A tryptophan lies exposed on a strand of this HicB family antitoxin from Acidobacteriota, with charged side chains around it and a hydrophobic helix face nearby. An antibody Fv is modelled across both surfaces. Every structure and every effect on binding described here is predicted by computation, not measured.

Target: MEYKGFNAKVEYSADDEVFWGRLLGVDDIVTFEGKSVRELKRSMKDSVEFYLDICSRAGQEPRKKFSGKLLLRLTPELHAEIAKAAEASGQSINEWSKRVFQQAVKG

Starting Fv: VH: QVQLVQSGAEVKKPGASVKVSCKASGYISLLLDIHWVRQAPGQGLEWMGRIAPLYGRIKYAPRLQDRVTMTRDTSTSTVYMELSSLRSEDTAVYYCASRWKGEVYWGQGTTVTVSS VL: DVVMTQSPLSLPVTLGQPASISCKSSQSIVDSFGFTDLNWFQQRPGQSPRRLIYQVSNRAPGVPDRFSGSGSGTDFTLKISRVEAEDVGVYYCLQVSHFRMLFGQGTRLEIK

Predicted starting complex, target first:
Amino acid sequence: MEYKGFNAKVEYSADDEVFWGRLLGVDDIVTFEGKSVRELKRSMKDSVEFYLDICSRAGQEPRKKFSGKLLLRLTPELHAEIAKAAEASGQSINEWSKRVFQQAVKG
Amino acid sequence: QVQLVQSGAEVKKPGASVKVSCKASGYISLLLDIHWVRQAPGQGLEWMGRIAPLYGRIKYAPRLQDRVTMTRDTSTSTVYMELSSLRSEDTAVYYCASRWKGEVYWGQGTTVTVSS
Amino acid sequence: DVVMTQSPLSLPVTLGQPASISCKSSQSIVDSFGFTDLNWFQQRPGQSPRRLIYQVSNRAPGVPDRFSGSGSGTDFTLKISRVEAEDVGVYYCLQVSHFRMLFGQGTRLEIK
């Protein structure tokens, strides 16, 4: 499910006899529910609108922010292999790793 | 930060009702799920029910569903829990609690004493 | 129904020694989003619950680093590396979901 560029993952709870969902890509926990697909979609829309309003009033960015910096903990063996591959390609470890990550994300 | 402020202590007779309030901080209260939890003297914690975010759909613990009523006043950011037909075993500290940013926040507790 | 079971229920500890508390769920509490909202709380006599650990392993603000949480799936652990006199109280694990809170029975930590 999507609304205004927000995605949600949705489940049916048999024990509670209701559909429910959670917003993805936000730092806060924002959940919603509905007994039908129509109610669930409306609940999502209203949850997103209310969350955006809260963020606006608080001066908070509603979507997760990423610094672009990523720290990885690797085995010494893997670290050496990456360094070798980067050198062979004429790239820094950072440049080599970014290319590999870009390819993996695009699948 | 979430702050949950509850109403003061109550002393009640058997058969009466008690209504406890929980005021959530600020405008974010509509995104908060509010749970009610009680603790009898020397006992563990018992979940009583919760009000869902936004539209406030309510789930009651099956053991209590015949005697508990929960309501929300969105204009005051306040949730209420009312327990009717009180018995001596309902003597407990009653807490409201909510999850925000992965953490669980607790009200200060409301002591309800049921005695003849 | 998911049940949260703590062990031990009573934990006498010598000052300065480590303590470990187990919390087990009757089935996996990892949600379909990949999150595990397993919390630990301390309750001192006559006080409301104090946050310790959230989402398995994150210390709440102001919690000393001698407290740590770990685990996955159904098995979770709270550790205190060196018990201090102020650590006396009852410790609870708590699973939080969209629908409800589920509590362990509590573990009473006492100084020998």
């Amino acid at each position: 499910m999507e609304y205004k560029g927000f995605n949600a993952k949705v489940e049916y709870s048999a024990d509670d006899e209701v559909f429910w969902g959670r917003l993805l890509g936000v730092d806060d926990i924002v959940t919603f529910e509905g007994k039908s697909v129509r109610e669930l979609k409306r609940s999502m829309k209203d949850s997103v609108e209310f969350y955006l309003d809260i963020c606006s009033r608080a001066g908070q960015e509603p979507r997760k922010k990423f610094s672009g910096k990523l720290l990885l903990r690797l085995t010494p063996e893997l670290h050496a292999e990456i360094a070798k591959a980067a050198e062979a390609s004429g790239q820094s470890i950072n440049e080599w790793s970014k290319r590999v990550f870009q390819q993996a994300v695009k699948g | 930060q979430v702050q949950l402020v509850q109403s003061g202590a109550e002393v009640k007779k058997p058969g009466a009702s008690v209504k406890v309030s929980c005021k959530a901080s600020g405008y974010i209260s509509l995104l908060l799920d509010i749970h009610w939890v009680r603790q009898a003297p020397g006992q563990g914690l018992e979940w009583m029910g919760r009000i869902a975010p936004l539209y406030g759909r309510i789930k009651y613990a099956p053991r209590l569903q015949d005697r508990v009523t929960m309501t929300r006043d969105t204009s005051t950011s306040t949730v209420y829990m009312e327990l009717s037909s009180l018995r001596s075993e309902d003597t407990a500290v009653y807490y409201c609690a909510s999850r925000w940013k992965g953490e669980v926040y607790w009200g200060q507790g409301t002591t309800v004493t049921v005695s003849s | 129904d998911v049940v949260m079971t703590q062990s031990p229920l009573s934990l006498p500890v010598t000052l300065g020694q480590p303590a470990s508390i187990s919390c087990k769920s009757s089935q996996s509490i990892v949600d379909s989003f990949g999150f595990t909202d397993l919390n630990w709380f301390q309750q001192r006599p006559g006080q409301s619950p104090r946050r310790l650990i959230y989402q398995v392993s994150n210390r709440a603000p102001g919690v000393p680093d001698r407290f740590s949480g770990s685990g996955s799936g159904t098995d979770f652990t709270l550790k205190i590396s060196r018990v201090e006199a102020e650590d006396v109280g009852v410790y609870y694990c708590l699973q939080v979901s969209h629908f409800r809170m589920l509590f362990g029975q509590g573990t009473r930590l006492e100084i020998k």

Numbering runs sequentially along each chain. Antibody residues are marked VH or VL, and unmarked residues belong to the target. Initially, VL His98 and VL Phe99 flank the tryptophan, Trp20, while VH Leu31 lies against Val30, Phe50, Tyr51 and Ile54. Each step mutates the incumbent, the best design so far, and its mutations are carried forward only if it ranks better.

The first step pairs VH Y55Q with VL F35E and is predicted to improve binding. VH Gln55 trades the tyrosine's hydrogen bond to Asp46 for bonds to Ser43 and Ser47. VL Glu35 forms a salt bridge with Arg22, which the phenylalanine only grazed. Both plausibly suit their polar surroundings, though their contributions cannot be separated. Both enter the incumbent.

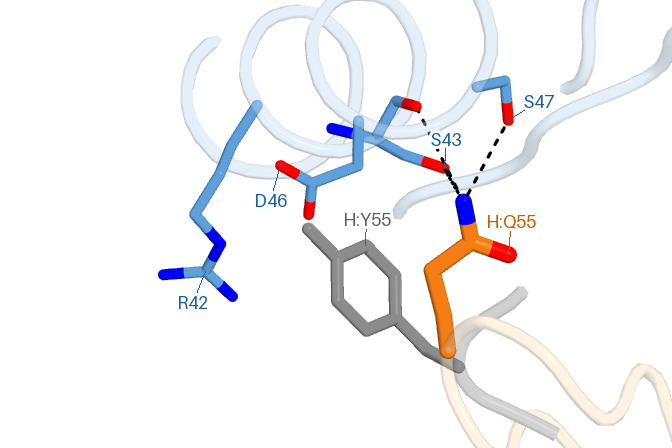
VH Y55Q is shown near Ser43, Asp46 and Ser47, with the old side chain gray, the new one orange and target residues blue. Here and below, any dashes link polar atoms that lie close in one sampled model; the text follows the consensus of the predictions, so the two can differ.

With VH D33T, L54Y and Q55L, the ranking is about the same. VH Leu55 cannot hydrogen-bond to the serines, and VH Thr33 loses a marginal contact with Thr31, but VH Tyr54 reaches Asp46 as well as Phe50. The serine bonds appear either modest in value or replaceable.

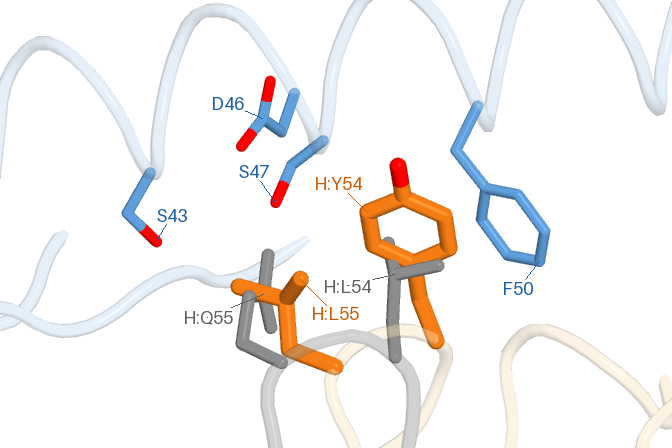
VH L54Y and Q55L are shown with target Ser43, Asp46, Ser47 and Phe50.

VH L30G and R50F, together with VL S32G, weaken the modelled interaction. VH position 50 loses its salt bridge to Glu33, although VH Arg57 picks one up. VH Gly30 largely leaves Phe50, and VL Gly32 holds Lys9 and Glu11 through backbone bonds alone. The missing charge or the missing serine hydroxyl could be responsible.

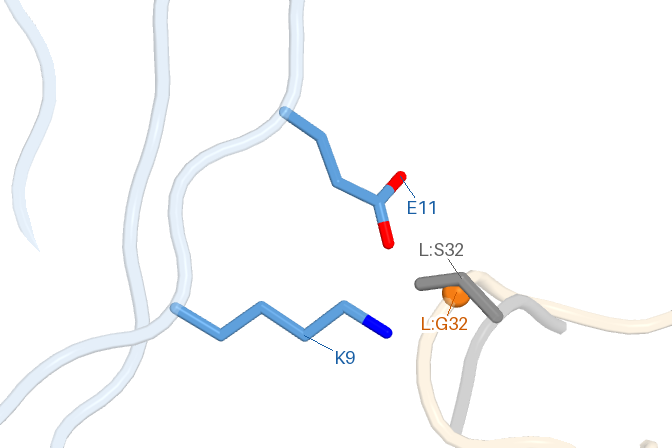
VL S32G is shown beside target Lys9 and Glu11.

The combination VH L30I, L31V and L54V ranks worse. VH Ile30 and VH Val54 each retain Phe50 and extend their contacts. VH Val31, however, withdraws from the patch of Val30, Phe50, Tyr51 and Ile54. Valine is hydrophobic but probably too short to fill the leucine's place.

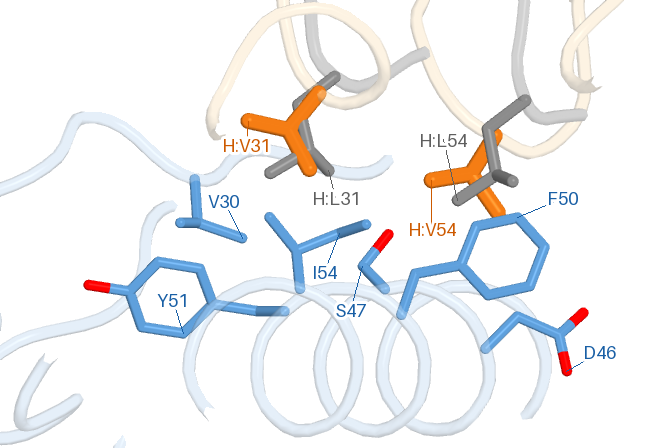
VH L31V and L54V appear with target Val30, Phe50, Tyr51 and Ile54.

VH L54I and R57K with VL E35Q leave predicted binding essentially unchanged. The isoleucine still meets Phe50, and the lysine preserves the arginine's salt bridge to Glu39. VL Gln35 lets go of Arg22, so that charge pair seems dispensable here, perhaps offset by new contacts from VH Tyr27 and VH Leu31 to Asp28.

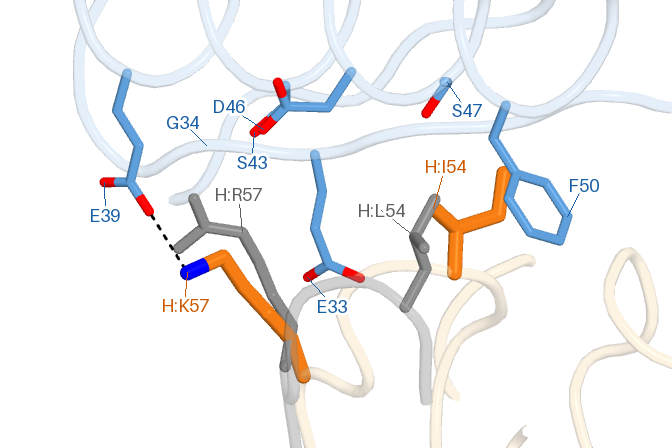
VH R57K and L54I appear with target Glu33, Glu39, Ser47 and Phe50.

After VH R57H, VH W100S and VL I29L, the modelled interaction gets stronger, and all three are retained. Their own contacts do not explain the gain: VH His57 stays against Glu33 but forfeits the Glu39 bridge, VH Ser100 leaves Asp28, and VL position 29 has no stable partner before or after. Elsewhere, VH Tyr27 gains a hydrogen bond to Asp28, and VH Ile28 settles against Asp28 and Tyr51. Removing the bulky tryptophan may let their loop sit better.

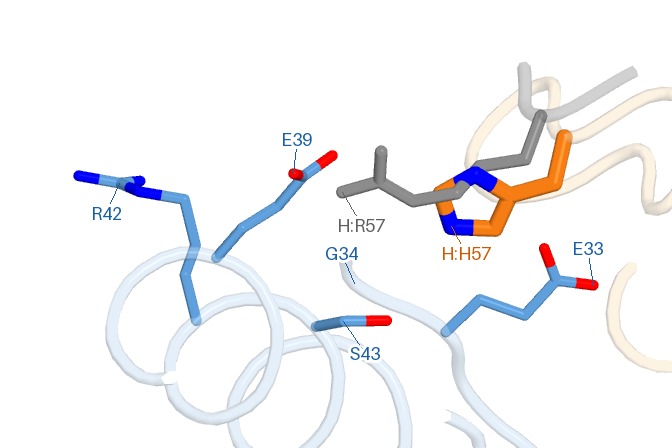
VH R57H is drawn near target Glu33 and Glu39.

VH L31Y and K59Y with VL F33L are predicted to impair binding severely. VH Tyr31 touches Phe50 and Ile54 but loses Val30 and Tyr51, suggesting that a ring fits poorly where leucine sat. VH Tyr59 exchanges a salt bridge to Asp16 for a hydrogen bond to Glu33, and VL Leu33 no longer reaches Trp20. Any of these may contribute.

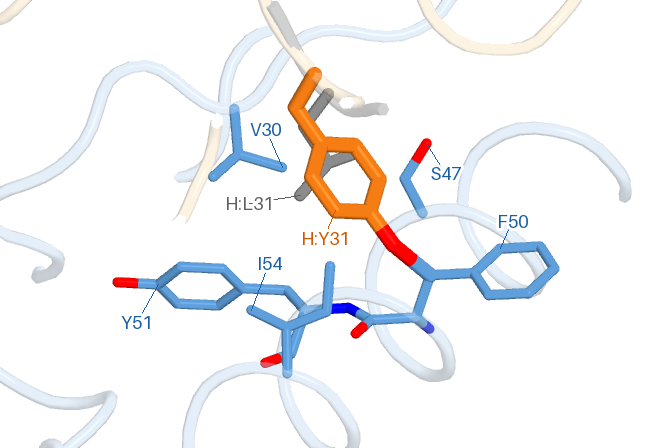
VH L31Y is drawn among target Val30, Phe50, Tyr51 and Ile54.

A step combining VH L31F, VH R50Q and VL S32I ranks far worse. The Fv shifts on the target, and neither VH Phe31 nor VH Gln50 keeps a stable contact, so hydrophobic packing and a Glu33 salt bridge vanish together. VL Ile32 rests against Glu11 but lacks a hydroxyl to bond with it. The shift makes blame hard to assign.

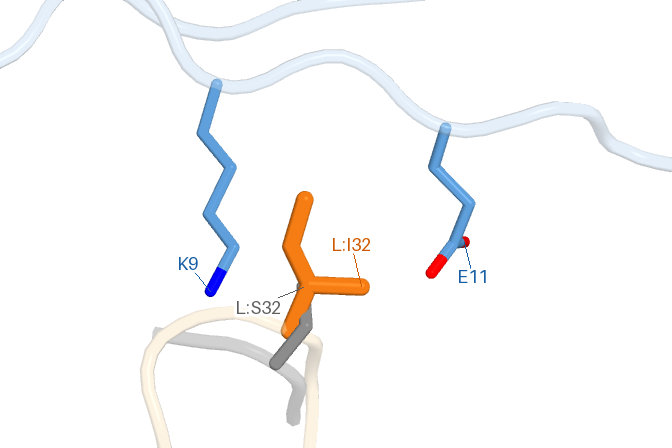
VL S32I is shown with target Lys9 and Glu11.

VH I28N, VL E35D and VL R100S make little difference to the ranking. VH Asn28 replaces nonpolar contact with Asp28, Tyr51 and Ile54 by a hydrogen bond to Asp28. The shorter VL Asp35 still pairs with Arg22. VL Ser100 gives up a salt bridge to Asp16, perhaps tolerable because VH Lys59 also serves that carboxylate.

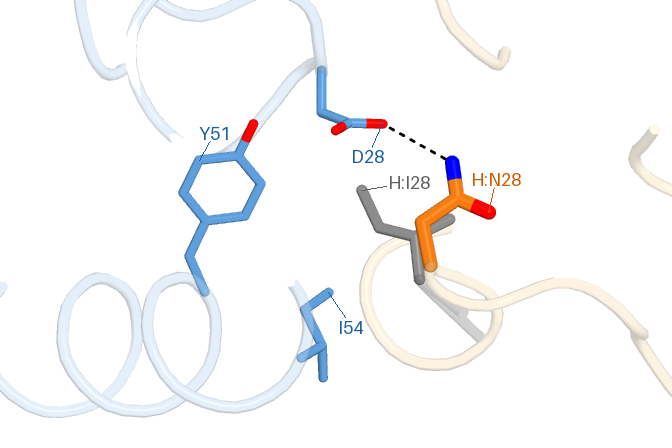
VH I28N appears beside target Asp28, Tyr51 and Ile54.

When VH L54K joins VL S32T, the modelled interaction gets weaker. The direct contacts offer little explanation, since the lysine still meets Phe50 and the threonine keeps the serine's hydrogen bonds. The cost may be indirect: VH Ile28 loses Tyr51, and VH Leu31 loses Val30.

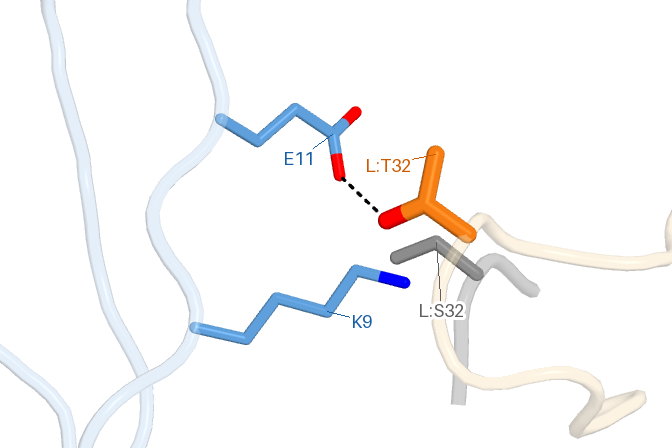
VL S32T is drawn next to target Lys9 and Glu11.

VL F33Y, E35L and F99V are predicted to impair binding. VL Tyr33 bonds to the backbone of Val10 but leaves Trp20, Arg22 and Leu24. VL Val99 keeps Asp16 while losing Ser13, Val18 and Trp20, and VL Leu35 cannot form the Arg22 salt bridge. Taking both rings away from Trp20 is a likely part of the cost.

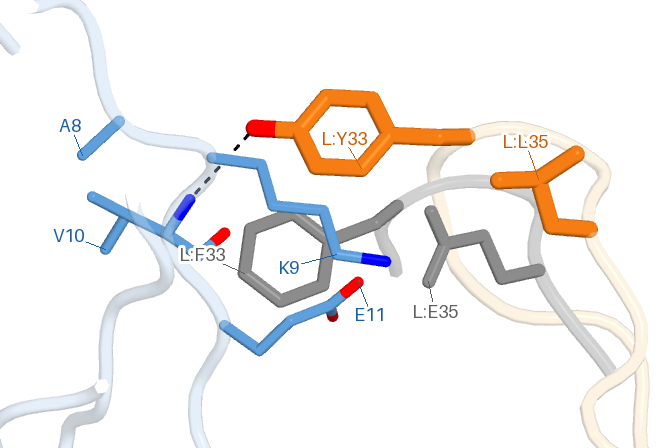
VL F33Y and E35L are shown near target Lys9, Val10 and Glu11, with the old binder laid onto the new pose.

The design carrying VH G102M and VL H98M ranks worse. VL Met98 covers the histidine's partners Trp20, Thr31 and Glu33 and adds Phe32, but drops the hydrogen bond to Glu33. VH Met102 finds no lasting partner, while neighbouring VH Lys101 loses its Asp28 salt bridge and approaches the like-charged Lys64. Extra packing apparently fails to repay the polar losses.

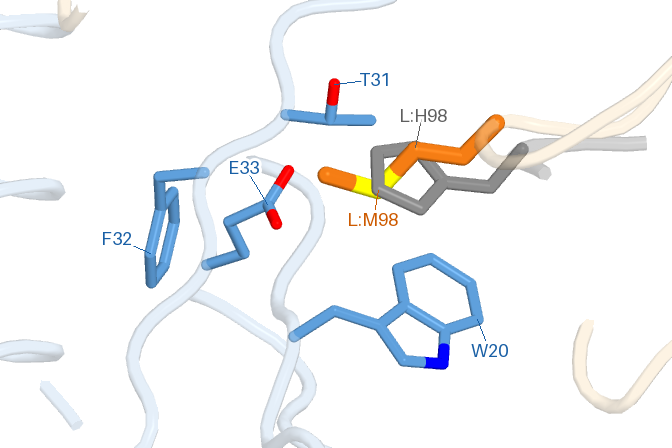
VL H98M appears with target Trp20, Thr31, Phe32 and Glu33.

Under VH L30F and Q55S, the modelled interaction weakens. VH Phe30 meets Phe50 as the leucine did, whereas VH Ser55 falls short of the glutamine's bonds to Ser43 and Ser47. Because leucine at VH position 55 was tolerated in another combination, the added ring or the departure of VH Tyr27 from Ile54 may also matter.

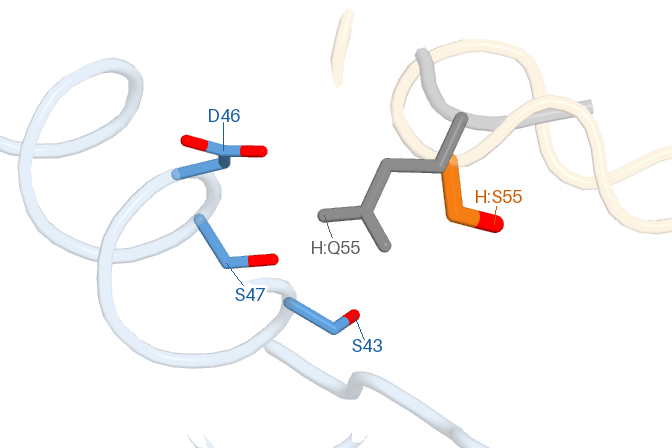
VH Q55S is shown near target Ser43, Asp46 and Ser47.

VH Y27W with VL S32H and F99Y ranks far worse. VH Trp27 keeps Ile54 but loses Ala58, Gln60 and the hydrogen bond to Asp28 that tyrosine supplied. VL Tyr99 leaves Ser13 and bonds to Glu33, possibly crowding VL His98, while VL His32 preserves the bonds to Lys9 and Glu11. The losses at VH position 27 are the most visible suspect, but they are not isolated.

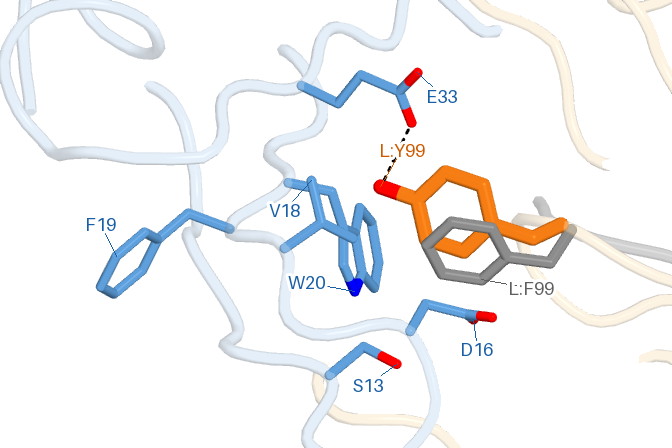
VL F99Y is drawn with target Ser13, Asp16, Val18, Trp20 and Glu33.

VH L30G, R50K and P53L are predicted to improve binding and pass into the incumbent. VH Lys50 maintains the Glu33 salt bridge, VH Gly30 only brushes Phe50, and VH position 53 remains without a stable target contact, so the contacts leave the gain unexplained. The same glycine appeared in the third step, which suggests that the setback there came from its companions.

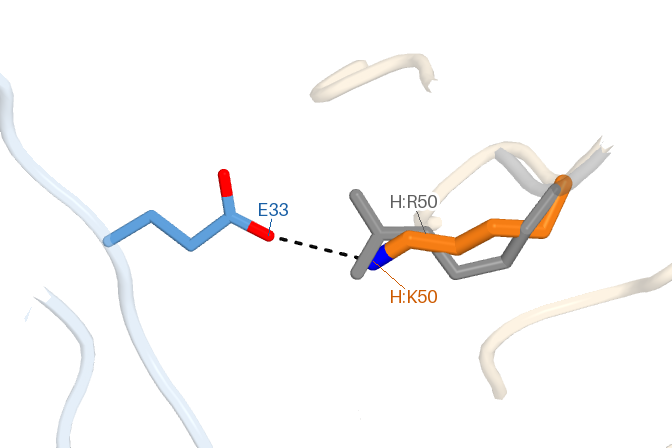
VH R50K is shown beside target Glu33.

With VH I28M and L31A, the modelled interaction gets weaker. The methionine keeps the isoleucine's contacts with Asp28 and Tyr51. The alanine retains only Phe50, releasing Val30, Tyr51 and Ile54, and probably leaves the hydrophobic patch underfilled.

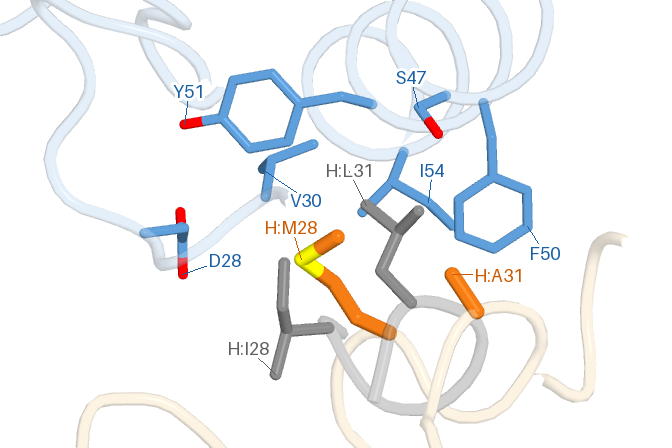
VH L31A and I28M appear with target Asp28, Val30, Phe50, Tyr51 and Ile54.

The best design overall carries VH L30G, R50K, P53L, Y55Q, R57H and W100S, with VL I29L and F35E. It ranks far better than the starting Fv, and its interface is predicted with confidence.

Final Fv: VH: QVQLVQSGAEVKKPGASVKVSCKASGYISGLLDIHWVRQAPGQGLEWMGKIALLQGHIKYAPRLQDRVTMTRDTSTSTVYMELSSLRSEDTAVYYCASRSKGEVYWGQGTTVTVSS VL: DVVMTQSPLSLPVTLGQPASISCKSSQSLVDSFGETDLNWFQQRPGQSPRRLIYQVSNRAPGVPDRFSGSGSGTDFTLKISRVEAEDVGVYYCLQVSHFRMLFGQGTRLEIK

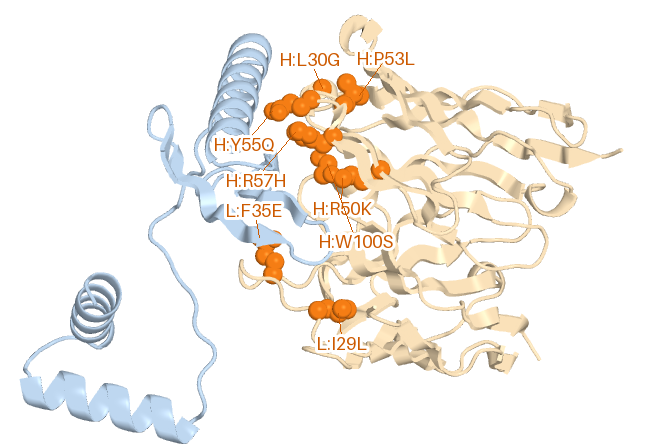
The final complex shows the target in pale blue and the binder in pale orange, with side chains that differ from the start as orange spheres.

On the helical side of this target, the predictions favor leucine at VH 31 against Val30, Phe50, Tyr51 and Ile54, supported by tyrosine at VH 27 bonding to Asp28 and a hydrophobic residue at VH 54. Around Trp20 they favor phenylalanines at VL 33 and VL 99, with a small serine at VL 32 beside Glu11. Glu33 is best met by a cation at VH 50 and a hydrogen-bonding histidine at VL 98, while lysines at VH 59 and VH 101 complement Asp16 and Asp28. Glutamine at VH 55, an acid at VL 35 and arginine at VL 100 suit their partners but appear more replaceable.

Since every step changes several residues, these preferences are inferences. The predictions argue chiefly against making VH 31 smaller or aromatic, neutralizing VH 50, enlarging VH 27 or VL 32, and stripping the aromatic cover from Trp20.